# Single substitutions in a minibinder directed at bacterioferritin

The surface of bacterioferritin that this minibinder covers consists of two helices and an adjoining loop, where exposed hydrophobic side chains lie among acidic ones. The target is a bacterial iron-storage protein, and the binder is a helical design of 94 residues. All structures and outcomes described here are predicted by computation, and none has been measured in the laboratory.

Target sequence: MKGHPEIIEILNELLADELTAINQYILHGEMCEDWGYEKLHDVIEKRAITEMIHAEKLIGRILFLGGMPIVSKLKEIHIGDEVLKQLENDHAAELDAINAYNKAIAKTIEHGDNGTKVLLESILTDEEDHIDWIEEQLDQIEQVGFQRYLNKQS

Starting binder sequence: SDEEEGMRLLEEVLEKAKKAAEEVKDVVEAVRNAKTKKEKRRIVIKALVESGPEFSDEAQILLYLLLAILRGGPIPPPTVRYIRIIFELLIASH

In silico complex, binder last:
Amino acid sequence: MKGHPEIIEILNELLADELTAINQYILHGEMCEDWGYEKLHDVIEKRAITEMIHAEKLIGRILFLGGMPIVSKLKEIHIGDEVLKQLENDHAAELDAINAYNKAIAKTIEHGDNGTKVLLESILTDEEDHIDWIEEQLDQIEQVGFQRYLNKQS
Amino acid sequence: SDEEEGMRLLEEVLEKAKKAAEEVKDVVEAVRNAKTKKEKRRIVIKALVESGPEFSDEAQILLYLLLAILRGGPIPPPTVRYIRIIFELLIASH
Repeated sequence: MKGHPEIIEILNELLADELTAINQYILHGEMCEDWGYEKLHDVIEKRAITEMIHAEKLIGRILFLGGMPIVSKLKEIHIGDEVLKQLENDHAAELDAINAYNKAIAKTIEHGDNGTKVLLESILTDEEDHIDWIEEQLDQIEQVGFQRYLNKQS
Repeated sequence: SDEEEGMRLLEEVLEKAKKAAEEVKDVVEAVRNAKTKKEKRRIVIKALVESGPEFSDEAQILLYLLLAILRGGPIPPPTVRYIRIIFELLIASH
């Protein structure tokens, strides 16, 4: 099917964001595992898998619309050298993703591309679940302190 | 022809693979010389954290693949799924 060029362009921008997030989350998860925070590793690894599923769905939609998925230069990853900074950097990444998906959804409405709109809304829900978990962790750190929080993450 | 086009694509992929392998050669050698899986994984993590942006995308993919191999386990690591996605993108972009 021939899709609108602007929609294909936005899907490729989202795809680049997803690939960047995958690299950031994999590395954060591996660092947490190396530090012995296995519970953090498990959650972050599952999040990275979800971002991989998002990338696959974006690729499939681009191909259906007659576009070419672009292997773009990845955007900058933001690696925290300890858990609190990792949570802060991942929070920023998820917030940026939510903003980008909302803008993309608005464009799908403008072009009447409901198939893309439905796909992007499903992904947006996952991103909202991701940021909710991160904010819960940041709240716990504030309430019980960083060291006590970390003791629970083994 | 389609055959000539296919051979050019294959040669390009092979050249990218050779370049990526050369980029990570010192990391692989350090991993080979390390005594434990934990030390091996730390070497790869350190390379990605400290020098990741300096590696080409293909070389970064190889380092993530090496991390997955060093983890082991009965289920394919998430990094193998990521590597498949990148290969699909490379094929589709040609």

In the starting model, binder helix 3 lies against target L27, E30, M31 and D34, and helix 4 meets target N23, I26 and E30. Helix 5 runs from target I49 and M52 toward L19, I59 and V71. Each trial makes one substitution in the baseline, the best design so far, and is judged against it.

## Trial 1: I86Y

I86Y replaces an isoleucine in binder helix 5 that rests against target L19. The variant is level with the baseline by the score and is not retained. The tyrosine touches target V71 instead, so one hydrophobic contact may simply compensate for another.

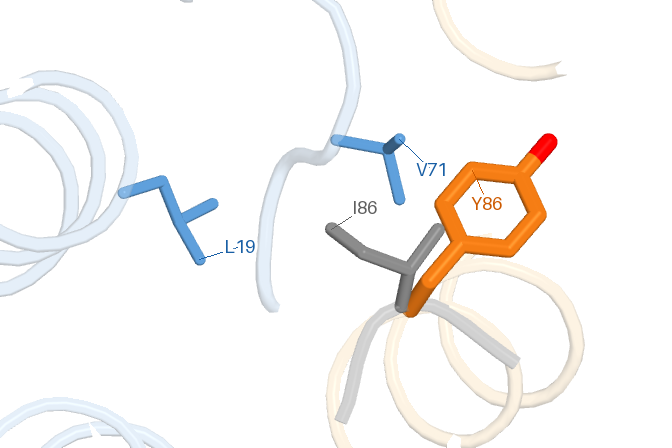
I86Y with target L19 and V71; the old side chain is gray, the new one orange and the target residues blue. These views use one predicted model apiece and draw its polar contacts as dashes; only those that persist from model to model count as bonds in the text.

## Trial 2: L67Y

Binder L67, in helix 4, lies against target E30, and L67Y gives it an aromatic ring. This is computed to be unfavorable. The variant cannot be placed on the target with confidence, so crowding by the larger side chain remains a conjecture.

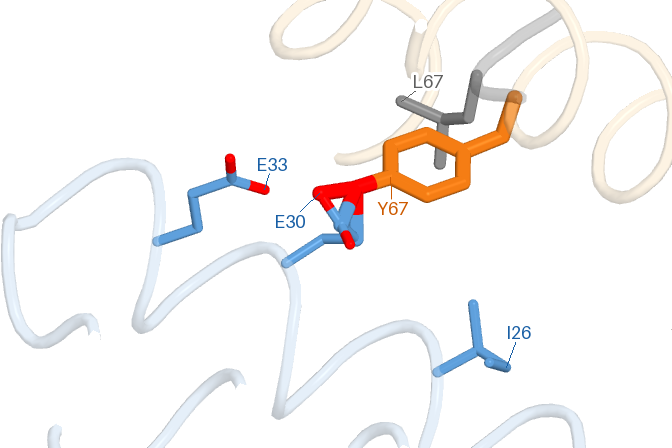
L67Y beside target I26, E30 and E33.

## Trial 3: R71K

R71K alters a binder loop residue that forms salt bridges with target E30 and E45. The substitution is expected to enhance affinity greatly, and it enters the baseline.

The lysine keeps both bridges, adds one to target E33 and forms a hydrogen bond with target H41. Its compact charged group may fit this acidic cluster better than the broad guanidinium of arginine. Packing also changes elsewhere: binder P76, T79 and Y82 gain target I49, M52 and L19, respectively, while binder R81 and I85 leave M52 and binder L89 leaves L19.

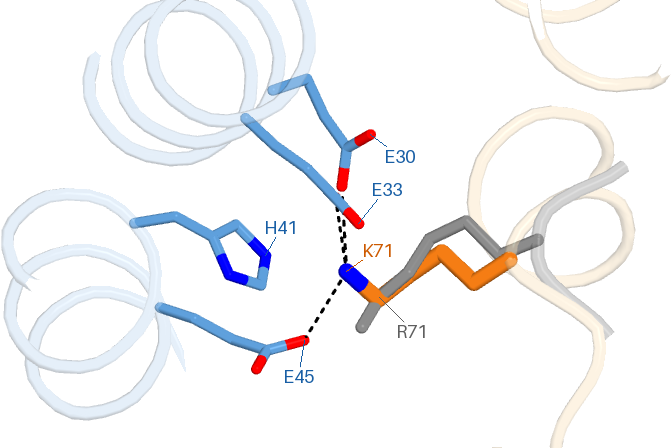
R71K among target E30, E33, H41 and E45.

## Trial 4: R41G

R41G removes a side chain from binder helix 3 that pairs with target E30 and E33 and donates a hydrogen bond to the E30 backbone. By the score, the result is far inferior. Glycine makes no lasting contact, the binder shifts, and packing against target I79 and M52 is reduced. The arginine probably helps anchor the binder, and glycine may also destabilize the helix.

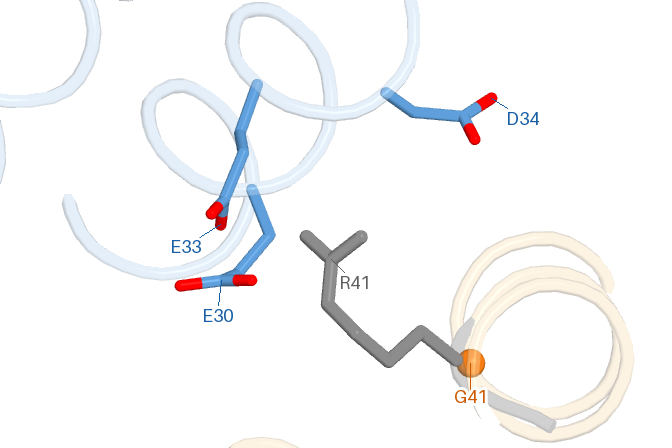
R41G with target E30, E33 and D34.

## Trial 5: L48I

Binder L48, also in helix 3, touches target L27. Changing it to its isomer, L48I, is computed to be strongly unfavorable. Isoleucine still reaches L27, but neighboring binder V49 loses target I79. Branching closer to the backbone may disturb local packing, although the contacts hardly explain so large an effect.

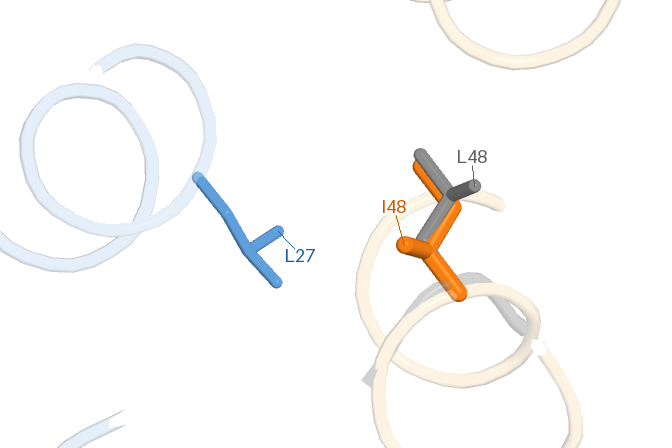
L48I next to target L27.

## Trial 6: I45L

I45L makes the opposite exchange at a binder helix 3 position that lies against target E30. A large reduction in affinity is expected. Leucine retains E30 and adds target M31, but binder V49 parts from target L27 and binder P76 from target I49. The new shape may gain its local contact at the expense of the wider fit.

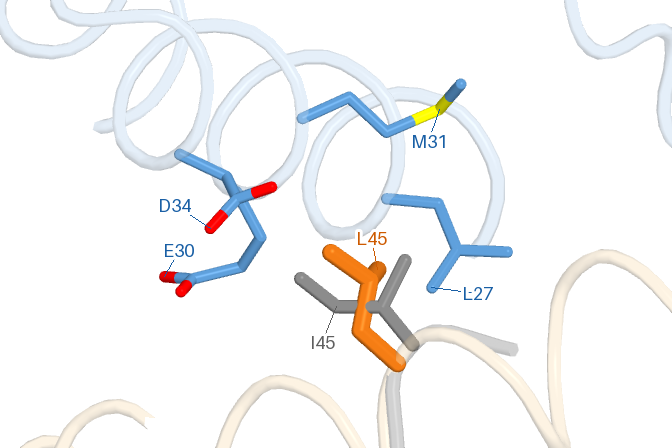
I45L with target L27, E30, M31 and D34.

## Trial 7: I86L

I86L places leucine at the binder helix 5 position that contacts target L19. This design is much inferior to the baseline by the score. The L19 contact survives, whereas binder P76 and T79 lose target I49 and M52, suggesting that side-chain shape here affects how the start of the helix sits.

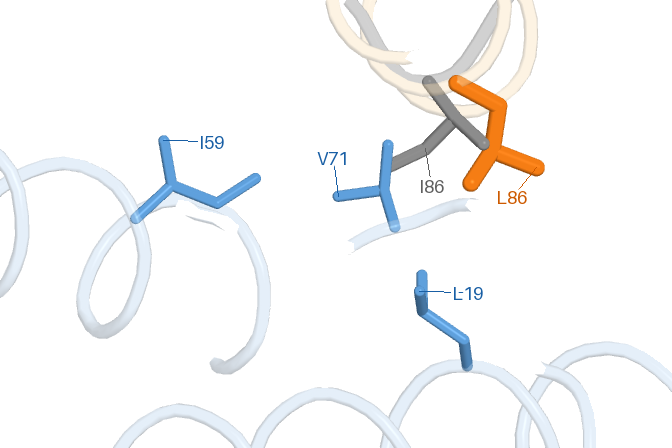
I86L near target L19, I59 and V71.

## Trial 8: I86F

I86F exchanges the same binder isoleucine, still against target L19, for phenylalanine. The computed effect is highly unfavorable. Like tyrosine, the ring moves to target V71. Binder P76, T79 and Y82 lose the contacts acquired with R71K, while binder P78 and R81 meet target M52 and binder R84 pairs with target E56. Tyrosine may have been tolerated because the starting design lacked the R71K contacts, but different baselines prevent a direct comparison of the rings.

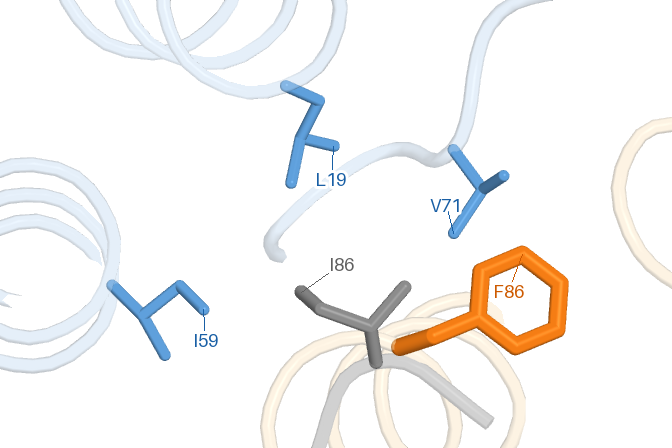
I86F near target L19, I59 and V71.

## Trial 9: L90M

Binder L90, late in helix 5, sits against V71 and S72 of the target loop. L90M is expected to reduce affinity sharply. Methionine keeps V71 and reaches target L74 in place of S72. Its flexible chain may be costlier to order or fit less closely than leucine.

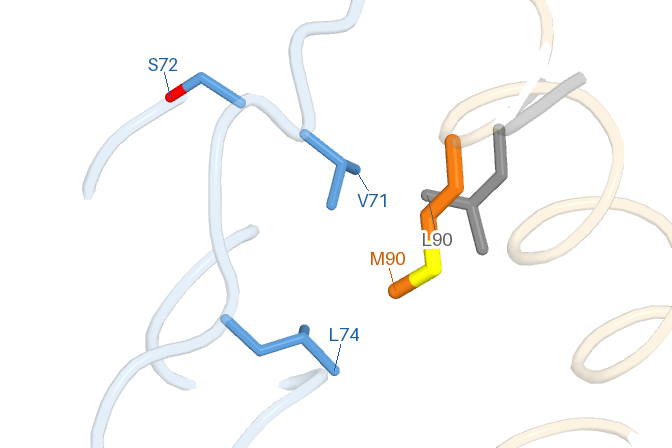
L90M with target V71, S72 and L74.

## Trial 10: V49A

V49A shortens a side chain in binder helix 3 that contacts target L27 and I79. The score rates it far inferior. Alanine only grazes these residues, and the contacts that binder P76, T79 and Y82 gained with R71K disappear, although Y82 picks up target I26. In this baseline, valine appears to support packing well beyond its own site.

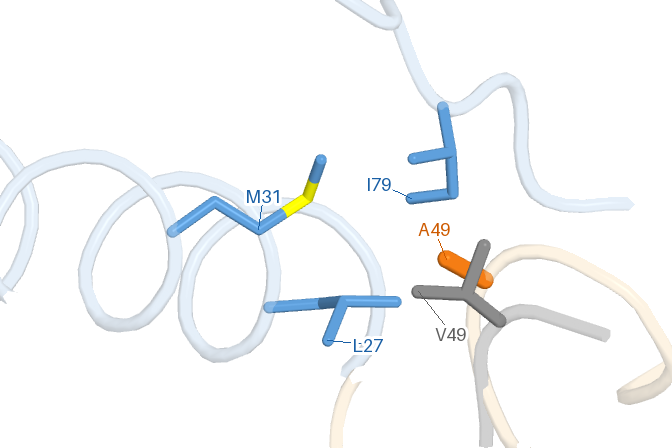
V49A with target L27, M31 and I79.

## Trial 11: L90P

L90P puts proline in place of the binder leucine that touches target V71 and S72. It is computed to be very unfavorable. Proline has no stable partner on the target, and binder V49 loses target I79, while binder I85 replaces L89 against target I59. Lost packing is a likely cause, perhaps compounded by proline's inability to donate a helical hydrogen bond.

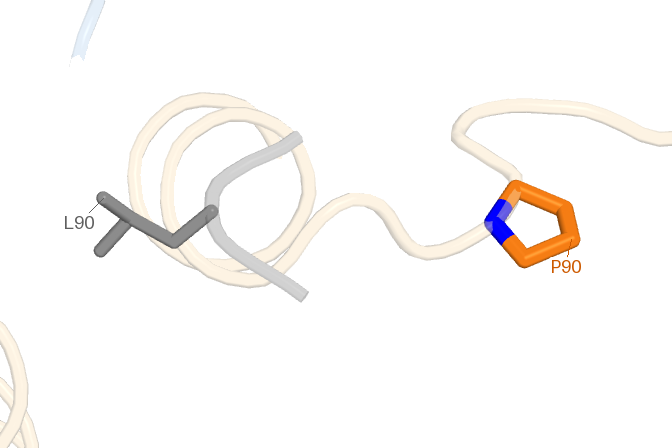
L90P, with the old binder superimposed on the new pose and no target residue near enough to be drawn.

## Trial 12: I85K

Binder I85, in helix 5, lies against target E56, and I85K introduces a positive charge there. The variant is far superior by the score and becomes the baseline, which now carries R71K and I85K.

The lysine merely brushes target I59 and shows no salt bridge to E56. The gains appear in binder helix 4, where Q60 meets target L74 and I61 meets target S72 and L74. Meanwhile, binder R41 loses its bridge to target E33, and binder L48 and V49 lose target L27 and I79, respectively. The benefit may come from resettling toward the target loop, or from general attraction to an acidic surface; the lysine's own contacts do not explain it.

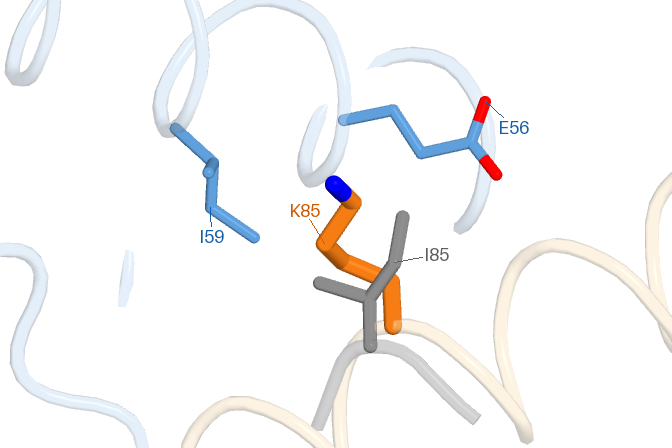
I85K beside target E56 and I59.

## Trial 13: L89Y

L89Y enlarges a residue in binder helix 5 that contacts target I59 and V71. Affinity is expected to fall. Tyrosine keeps both partners and adds target P69, and binder K38 and L48 also gain contacts. However, binder I45 and V49 lose target L27 and M31, respectively, and binder D57 loses its hydrogen bond to the target L74 backbone. These losses plausibly outweigh the gains.

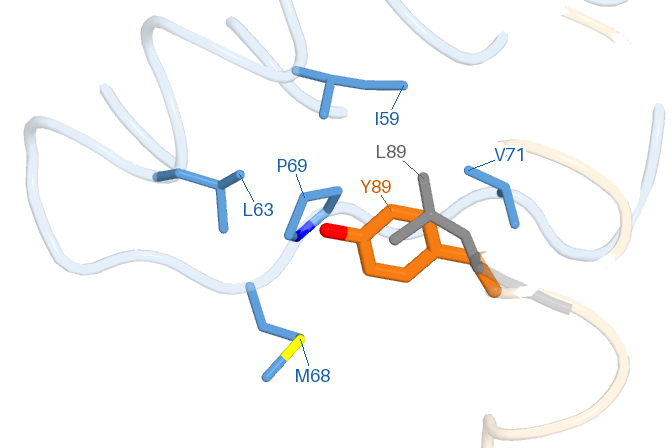
L89Y with target residues including I59, P69 and V71.

## Trial 14: V49A

V49A is now made in the baseline containing K85, where the binder valine touches target L27 and M31. The computed effect is about neutral, and valine stays. Alanine scarcely reaches L27, but the distant losses of trial 10 do not recur. The importance of this side chain therefore seems to depend on how the rest of the binder sits.

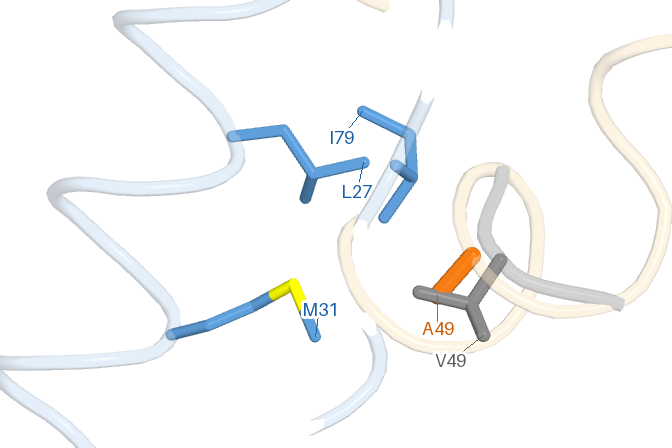
V49A in the K85 background, with target L27, M31 and I79.

## Trial 15: I69M

I69M changes a residue in binder helix 4 that has no persistent contact with the target. Expected affinity is essentially unchanged, and the substitution is not carried forward. Methionine also stays clear of the target, which probably accounts for the indifference.

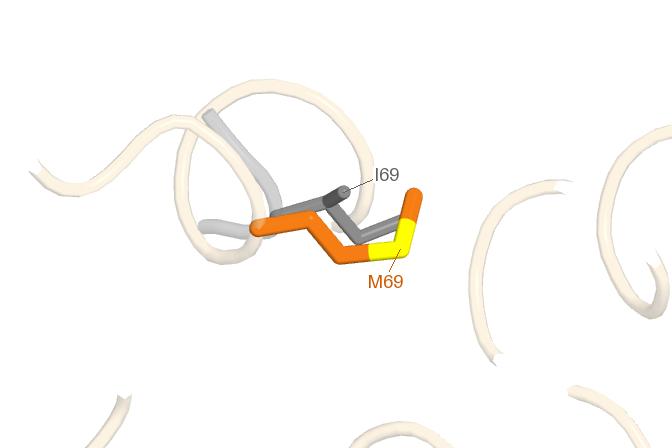
I69M, with no target residue near enough to be drawn.

## Trial 16: L67D

Binder L67 now lies against target I26, L27 and E30, and L67D makes it short and acidic. This is expected to reduce affinity greatly. Aspartate touches only E30, bringing two negative charges together. Binder R41, L48 and Y64 regain earlier interactions, but binder V49 loses target M31 and binder D57 loses target L74. Repulsion and lost hydrophobic packing probably both contribute; with L67Y, the result suggests a site suited to a medium-sized aliphatic residue.

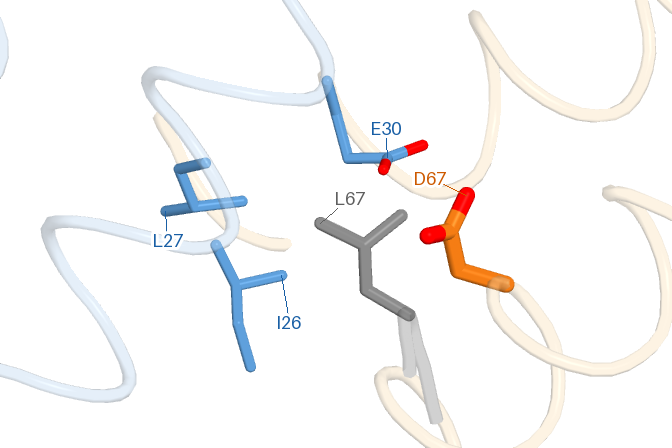
L67D with target I26, L27 and E30.

## Trial 17: Y82F

Y82F removes the hydroxyl from a ring in binder helix 5 that contacts target L19, I22 and M52; the residue also has a backbone hydrogen bond with target E56. The two designs are comparable by the score, so tyrosine remains. Phenylalanine preserves all these interactions, although binder V49 loses target L27. The ring appears to matter more than its hydroxyl.

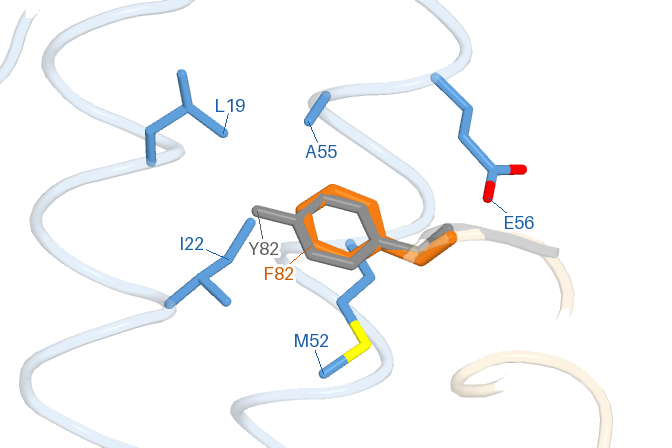
Y82F among target L19, I22, M52, A55 and E56.

## The final design and the preferences of the target

The best design is that of trial 12, carrying R71K and I85K. It is far superior to the start by the score, and its interface is predicted with confidence.

Final binder sequence: SDEEEGMRLLEEVLEKAKKAAEEVKDVVEAVRNAKTKKEKRRIVIKALVESGPEFSDEAQILLYLLLAILKGGPIPPPTVRYIRKIFELLIASH

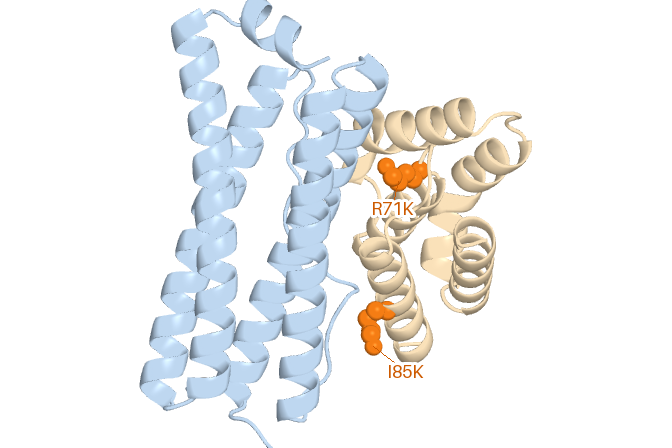
The final complex, with the target pale blue, the binder pale orange and the side chains introduced by R71K and I85K as orange spheres.

The predictions favor positive side chains opposite the target's acidic residues. In the final model, binder R41, R42, K71 and R81 pair with target E30, D34, E45 and E56, respectively, although R42 and R81 are not varied here. Lysine is preferred to arginine at binder position 71 and to isoleucine at 85, where its effect seems indirect.

At the hydrophobic contacts, the models favor particular shapes: isoleucine at binder positions 45 and 86, and leucine at 48, 67, 89 and 90. The evidence for 45, 48, 86 and 90 predates I85K, and position 49, where alanine is tolerated only afterward, shows that such preferences can change. Either tyrosine or phenylalanine serves at binder position 82, over target L19, I22 and M52.

On the binder, the predictions argue against removing the arginine at 41, placing an acid at 67 beside target E30, introducing tyrosine at 67 or 89, and putting methionine or proline at 90. They also advise caution with exchanges between leucine and isoleucine, which can preserve a local contact while costing others across the interface.